How does a binder grip a surface that is rich in methionine but interrupted by polar groups? Flexible, greasy side chains invite hydrophobic packing, while any hydroxyl, amide or backbone group buried alongside them needs a partner to replace the water it loses. This is the problem posed by our site on the LicB_1 protein from Weissella.

Target sequence: MTKRIVLVDAAGMSISMLANKMNEAAQAESLDVTTIGVSDSAARDQIATDQPIVIMIAPQVKYMHQRYEDDYGKDYPVVDINMMDYGMMRGANILHAALDAERA

Starting minibinder, 93 residues: SLEETLAALEDQVEAVINKKDAKFDELRAEHLAKVLATGAANGKTPAGARPTKAQRKLFKKQFSKLDKAAEKILSKLEVKLNKTEALIEAERN

Folding the sequences together gives this model.
């Protein structure tokens, strides 16, 4: 089935656009992977629904990483999004980091 | 020191990202307000309001412009970061 990636950020526009960039990269590479960005307040329900291969934490909410690790780390890899890749909207780089984290 | 230079560069990167995100939020709020106003004029509820083709195109253009402005600044900072990190690594070896 389609692999899912969940990105967690503050409630903002950048995470949605980043998810779109990652999905464009997945489509260009013929990878059956879909990314969605959510705020922290929506993350619990989205993770329960999607059963993601990785949970990625945006730089603005890096301070939440440990909470996600504590809550989900037994079931899902939890990784930080590289700050420069986030800022430059490097969807392909972030997609590959997510896939690398799945295989670890 | 090189470590102080690196920390300052990382702070600058974070500041650029935070400013870009704040401006993205402002742009999104402005776009949504226009979408809701157009929808209301056409008898739509807030839940039923959809952006027009022109509204989507303008938003995409404004977002792209803001994103590219940030990218220009960040690419210059990335060059400096990479050089500083390489010098630190060389000093430790």
């Amino acid at each position: 089935m389609t692999k899912r990636i969940v990105l967690v950020d503050a409630a903002g526009m950048s995470i949605s656009m980043l998810a779109n960039k990652m999905n464009e990269a997945a489509q260009a590479e013929s990878l059956d992977v879909t990314t969605i960005g959510v705020s922290d307040s929506a993350a619990r329900d989205q993770i329960a629904t999607d059963q993601p291969i990785v949970i990625m934490i945006a730089p603005q909410v890096k301070y939440m990483h440990q909470r996600y690790e504590d809550d989900y780390g037994k079931d899902y890899p939890v990784v930080d999004i590289n700050m420069m890749d986030y800022g430059m909207m490097r969807g392909a780089n972030i997609l590959h980091a997510a896939l690398d984290a799945e295989r670890a | 020191s090189l470590e102080e230079t690196l920390a300052a560069l990382e702070d600058q990167v974070e500041a650029v990202i935070n400013k870009k995100d704040a401006k993205f939020d402002e742009l999104r709020a402005e776009h949504l307000a226009k979408v809701l106003a157009t929808g209301a004029a056409n008898g739509k509820t807030p839940a039923g309001a959809r952006p027009t083709k022109a509204q989507r195109k303008l938003f995409k253009k404004q977002f792209s412009k803001l994103d590219k402005a940030a990218e220009k600044i960040l690419s210059k900072l990335e060059v400096k970061l990479n050089k500083t990190e390489a010098l630190i690594e060389a000093e430790r070896n």

All structures and binding effects here are computed, and none is measured. The binder meets the target with two helices. Each candidate is built on the best design so far, called the reference, and compared with it. The starting sequence is the first reference.

## Candidate 1: position 78

Owing to the swap of glutamate 78 to glutamine, the complex is predicted to weaken. On binder helix 2, Glu78 rests against target Met84 and forms a salt bridge with target Arg90. Glutamine, similar in shape but neutral, keeps only the Met84 contact. The lost charge pair may explain the drop, at least for this side chain in this background. We keep glutamate.

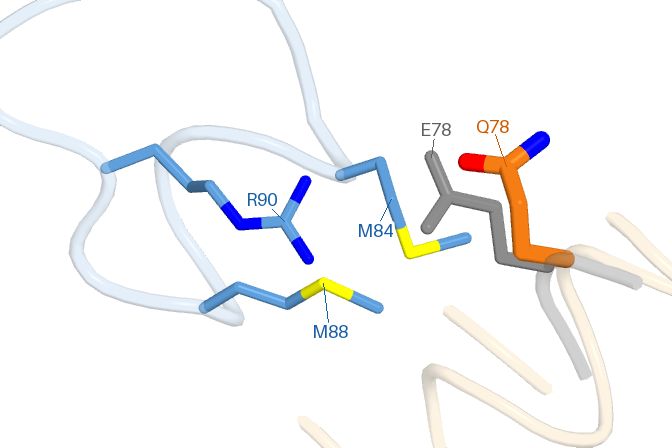
Glutamate 78 to glutamine, with the old side chain in gray, the new one in orange, and target Met84, Met88 and Arg90 in blue. The close-ups each come from a single predicted structure, whose polar contacts are dashed; a bond that most other predictions lack is treated as absent in the text.

## Candidate 2: position 17

The isoleucine 17 to tyrosine variant is predicted to be a far worse binder than the reference. Ile17, on helix 1, nestles against target Met83, Tyr86 and Gly87. The tyrosine variant cannot be placed reliably on the target, so there are no new contacts to read. A plausible inference is that the large, rigid ring does not fit the space. Isoleucine stays.

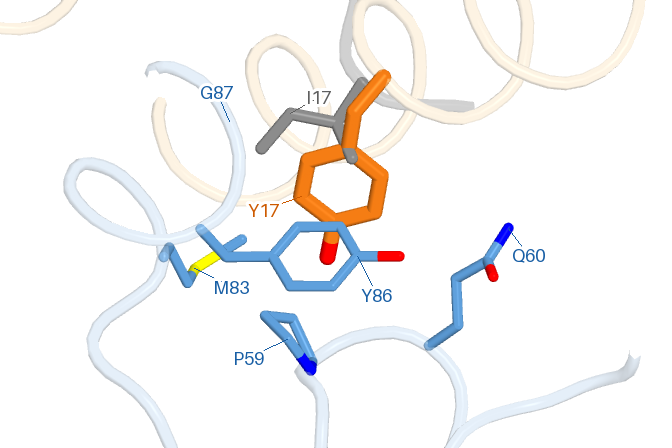
Isoleucine 17 to tyrosine, with target Pro59, Gln60, Met83, Tyr86 and Gly87.

## Candidate 3: position 59

The computed verdict on phenylalanine 59 to histidine is essentially unchanged binding. Phe59, on helix 2, leans on target Met13, whereas the more polar histidine finds no lasting partner. Binder Phe63 also lets go of target Met17, but binder Phe24 takes it up, and binder Arg28 reaches target Gly12. These gains may offset the losses. The reference stands.

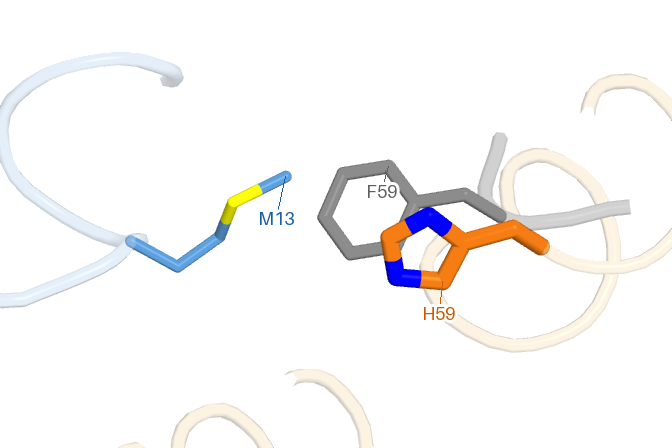
Phenylalanine 59 to histidine, with target Met13.

## Candidate 4: positions 14 and 59

For glutamate 14 to methionine together with phenylalanine 59 to methionine, predicted binding improves. On helix 1, Glu14 only grazes target Met83, but Met14 lies against target Pro59, Gln60 and Met83. Met59 gives up the ring's steady contact with target Met13. Elsewhere, binder Glu10 gains target Met83 and binder Phe24 gains target Met17.

A flexible nonpolar chain should suit a proline and methionine surface better than a carboxylate does, although this pairing cannot tell us which swap is responsible. Both are carried into the new reference.

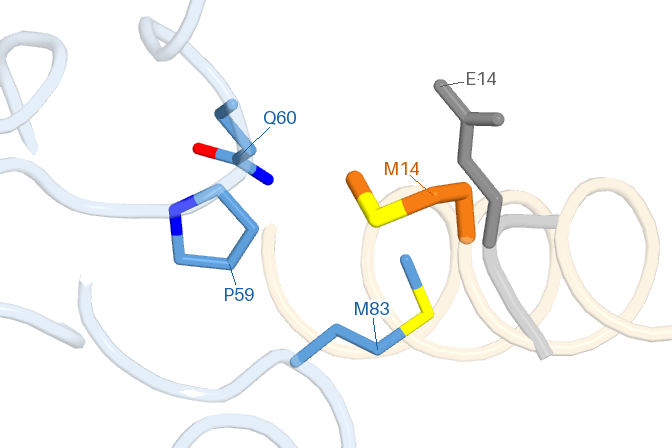
Glutamate 14 to methionine, with target Pro59, Gln60 and Met83.

## Candidate 5: positions 28 and 74

Next to the reference, the variant with arginine 28 to lysine and leucine 74 to alanine is expected to bind far worse. Arg28, on helix 1, lies along target Met13, which lysine hardly reaches. Leu74, on helix 2, covers target Met84, Gly87 and Met88, while alanine merely brushes the methionines.

Binder Lys20, Asp21 and Asp25 also lose hydrogen bonds, to the target's Gly87 backbone, Tyr86 and Met13 backbone respectively. New contacts, such as binder Ser75 with target Met88, do not make up the difference. Reduced packing may let the whole interface shift, but neither swap can be blamed alone. Both are dropped.

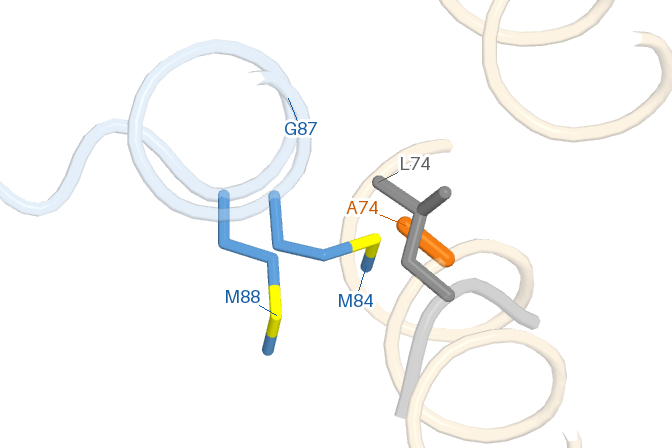
Leucine 74 to alanine, with target Met84, Gly87 and Met88.

## Candidate 6: position 67

When aspartate 67 to glutamine is modelled, the complex is stabilized. The short Asp67 on helix 2 only skims target Met17 and Met89. Glutamine settles against Met89 and hydrogen bonds to the backbone of target Gly87. It is longer by a methylene and, unlike a carboxylate, can donate a hydrogen bond to a backbone carbonyl, which probably explains the gain. Gln67 joins the reference.

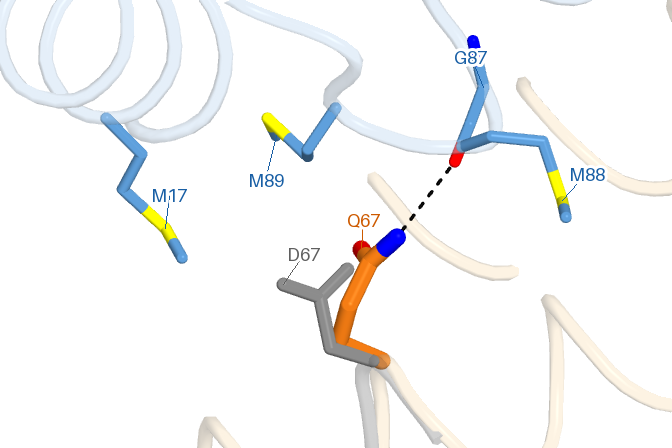
Aspartate 67 to glutamine, with target Met17, Gly87, Met88 and Met89.

## Candidate 7: positions 13 and 59

With valine 13 to threonine and methionine 59 to phenylalanine, the complex is predicted to hold about as before. Threonine has nearly the shape of valine and preserves its contacts from helix 1 to target Met83 and Met84. The restored Phe59 regains target Met13, and target Met17 passes from binder Phe24 to binder Phe63. Packing seems to be redistributed without net benefit, and neither swap is kept.

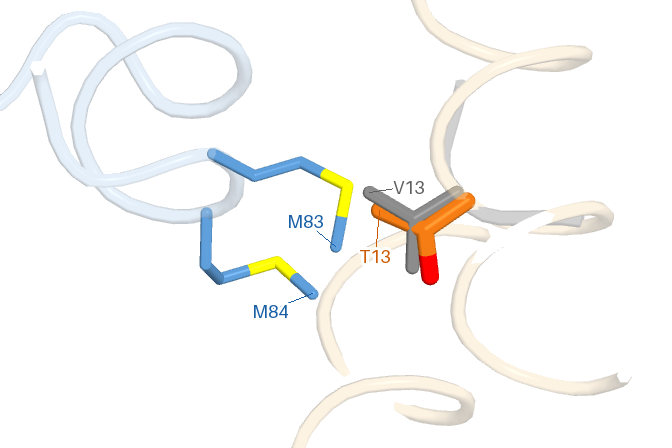
Valine 13 to threonine, with target Met83 and Met84.

## Candidate 8: positions 21 and 75

The variant with aspartate 21 to leucine and serine 75 to methionine is computed to be about as good a binder as the reference. Asp21, on helix 1, hydrogen bonds to target Ser14, Gln60 and Tyr86, whereas leucine simply rests on Gln60. The bonds from binder Asn18 to target Gln60 and from binder Asp25 to the target Met13 backbone also disappear. On helix 2, however, Met75 engages target Met88, which serine scarcely meets.

The added packing may compensate, or the hydrogen bonds may be worth little once the cost of stripping water from them is paid. The reference is unchanged.

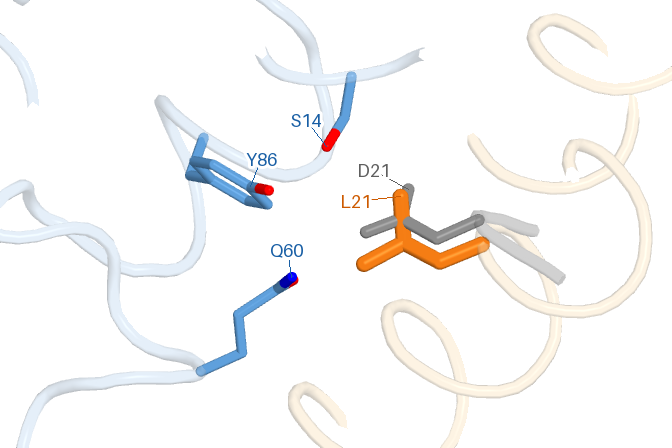
Aspartate 21 to leucine, with target Ser14, Gln60 and Tyr86.

## Candidate 9: position 20

The predicted verdict on lysine 20 to arginine is little change in binding. From helix 1, either residue hydrogen bonds to the backbone of target Gly87, and arginine's broader head also reaches target Ser14. Binder Phe63 gains target Met17 as well. In exchange, binder Ile17 loses target Met83, and binder Asp21 and Asp25 lose their bonds to target Tyr86 and the Met13 backbone. The trade appears even, and lysine stays.

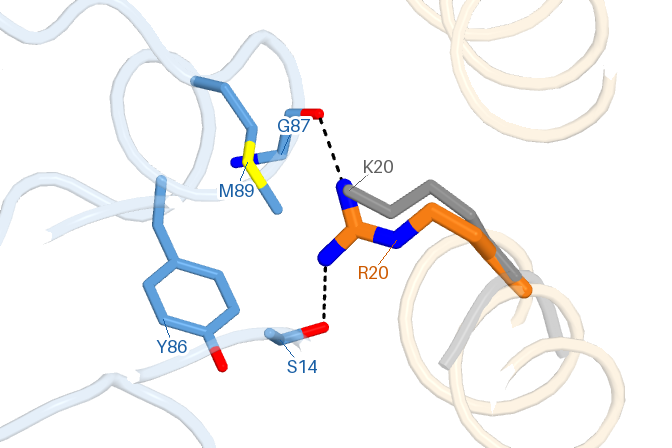
Lysine 20 to arginine, with target Ser14, Tyr86, Gly87 and Met89.

## Candidate 10: positions 28 and 78

For arginine 28 to glutamine with glutamate 78 to asparagine, modelled binding holds steady. Gln28 maintains the contact with target Met13, suggesting that it needs no charge. Asn78 stays against target Met84 but has no salt bridge to target Arg90.

Compare candidate 1, where losing that bridge accompanies weaker predicted binding. The bridge is evidently not always needed, and the contacts do not explain the difference. Neither swap is adopted.

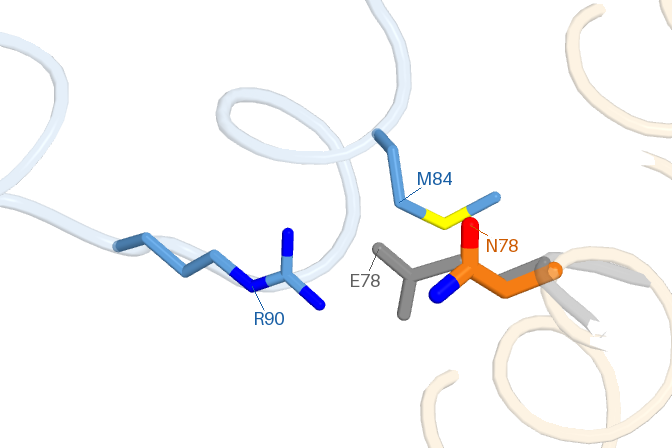
Glutamate 78 to asparagine, with target Met84 and Arg90.

## Candidate 11: positions 59 and 71

Next to the reference, the variant with methionine 59 to phenylalanine and glutamate 71 to glutamine is expected to bind about equally well. Phe59 again meets target Met13, and binder Phe63 again takes target Met17 from binder Phe24. On helix 2, Gln71 retains glutamate's contact with target Met88 and adds a hydrogen bond to its backbone. That bond may do little more than replace one to water. We keep the reference.

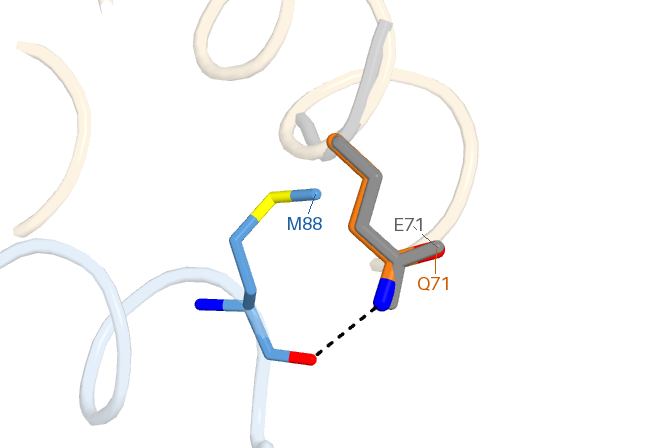
Glutamate 71 to glutamine, with target Met88.

## Candidate 12: positions 74 and 78

When leucine 74 to tyrosine and glutamate 78 to aspartate are modelled together, the complex is strongly destabilized. Yet Tyr74 still covers target Met84, Gly87 and Met88, and Asp78 keeps both Met84 and the salt bridge to target Arg90. Binder Gln67 loses target Met89, while binder Ile17 and Phe24 gain target Gln60 and Ser14, respectively.

These contacts hardly account for so large a drop. The bulky ring or the shorter acid may strain the fit. Both swaps are discarded.

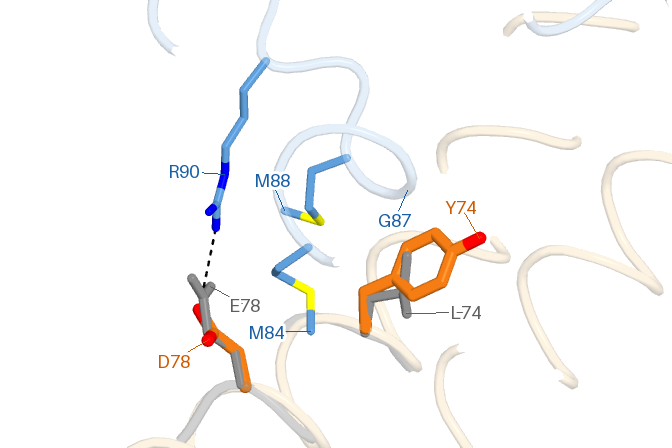
Leucine 74 to tyrosine and glutamate 78 to aspartate, with target Met84, Gly87, Met88 and Arg90.

## Candidate 13: positions 14 and 17

Owing to methionine 14 to glutamate and isoleucine 17 to leucine, the complex is predicted to weaken. Glu14 withdraws from target Pro59 and Gln60 and keeps only a glancing contact with Met83. Leu17 holds target Met83 and Tyr86 but trades Gly87 for Pro59. The result agrees with candidate 4 in pointing to a role for Met14, although the altered branching at position 17 could also contribute. The reference keeps Met14 and Ile17.

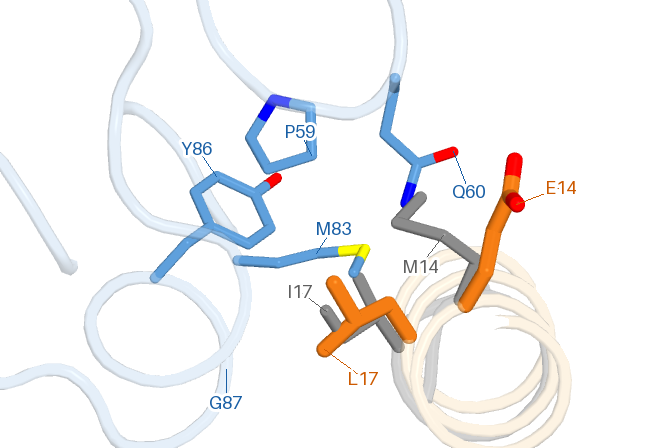
Isoleucine 17 to leucine and methionine 14 to glutamate, with target Pro59, Gln60, Met83, Tyr86 and Gly87.

## Candidate 14: position 24

The phenylalanine 24 to leucine variant is computed to be roughly as good a binder as the reference. From helix 1, both side chains sit against target Met13 and Met17. These pliable methionines apparently accept an aliphatic partner as readily as an aromatic one. With nothing gained, Phe24 stays.

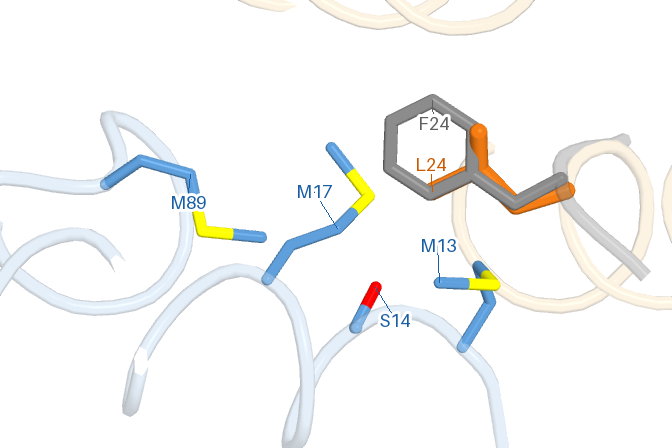
Phenylalanine 24 to leucine, with target Met13, Ser14, Met17 and Met89.

## Candidate 15: positions 13 and 71

The predicted verdict on valine 13 to phenylalanine with glutamate 71 to tyrosine is reduced binding. Each ring keeps the old target partners, Met83 and Met84 for Phe13 and Met88 for Tyr71. Around them, binder Ile17 loses target Met83, binder Asp21 loses its bond to target Tyr86, and binder Lys20 switches from the target Gly87 backbone to Ser14. Although binder Leu81 gains target Met84, the extra bulk seems to displace useful neighbours. We cannot tell which ring matters more, and neither is kept.

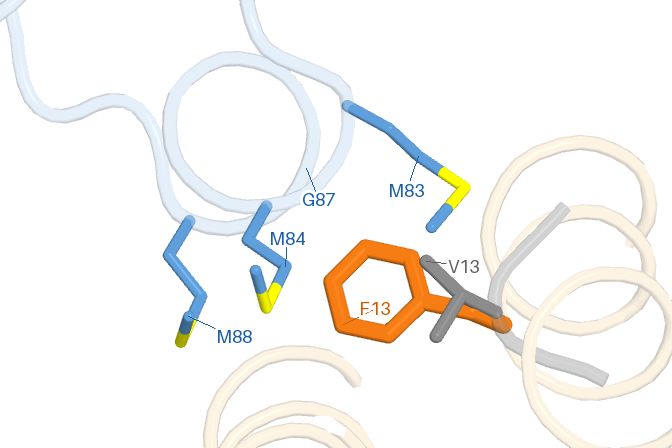
Valine 13 to phenylalanine, with target Met83, Met84, Gly87 and Met88.

## Candidate 16: positions 18 and 24

For asparagine 18 to aspartate with phenylalanine 24 to leucine, computed binding is steady. On helix 1, Asp18 preserves asparagine's hydrogen bond to target Gln60, whose amide can donate to either side chain. Leu24 again stands in for the ring against target Met13 and Met17. The reference remains as it is.

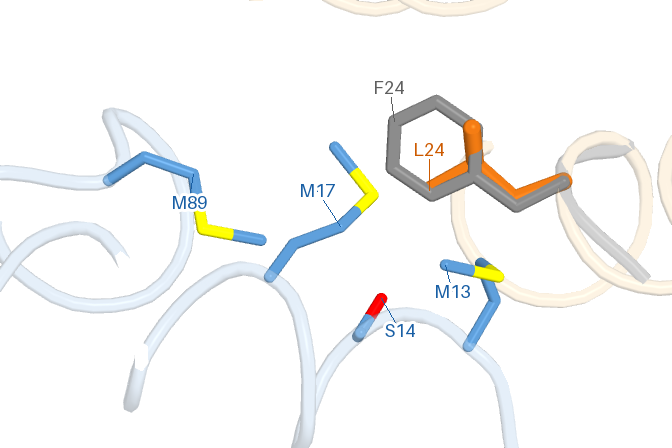
Phenylalanine 24 to leucine, shown with target Met13, Ser14, Met17 and Met89.

## What the target asks of a binder

The best design is candidate 6, which carries glutamate 14 to methionine, phenylalanine 59 to methionine and aspartate 67 to glutamine. It is predicted to bind far better than the start, and its interface is modelled with confidence.

Final sequence: SLEETLAALEDQVMAVINKKDAKFDELRAEHLAKVLATGAANGKTPAGARPTKAQRKLMKKQFSKLQKAAEKILSKLEVKLNKTEALIEAERN

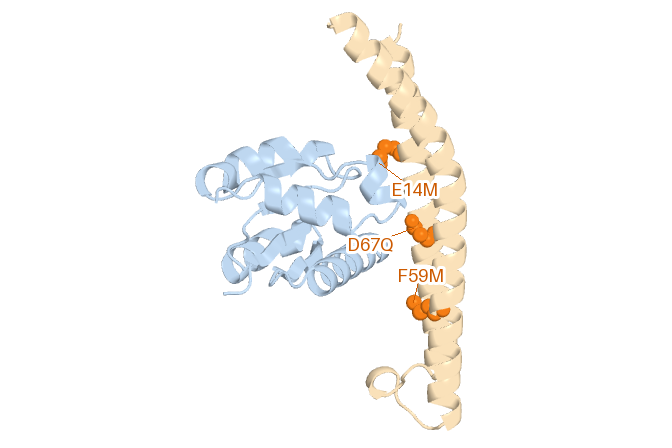
The whole final complex, with the target in pale blue, the binder in pale orange and the side chains that differ from the start as orange spheres.

The predictions favor moderately sized nonpolar side chains against the target surface from Met83 to Met88: binder Val13, Ile17 and Leu74, with Met14 extending the cover to target Pro59 and Gln60. They also favor glutamine at binder position 67, which reaches the target Gly87 backbone and is the only gain traced to a single swap.

Around this core the models allow more freedom. Against target Met13 and Met17, binder position 24 accepts phenylalanine or leucine, and position 59 needs no ring. Binder Asn18, Lys20, Asp21, Asp25 and Glu78 supply polar contacts, but several of these can be traded away, and an extra hydrogen bond does not guarantee stronger predicted binding. Glutamate remains a sensible choice at 78, where glutamine fares worse.

The predictions argue most directly against tyrosine at binder position 17. With less certainty, because the evidence comes from paired swaps, they also discourage shrinking Leu74 to alanine, enlarging it to tyrosine, or placing aromatic rings at both 13 and 71.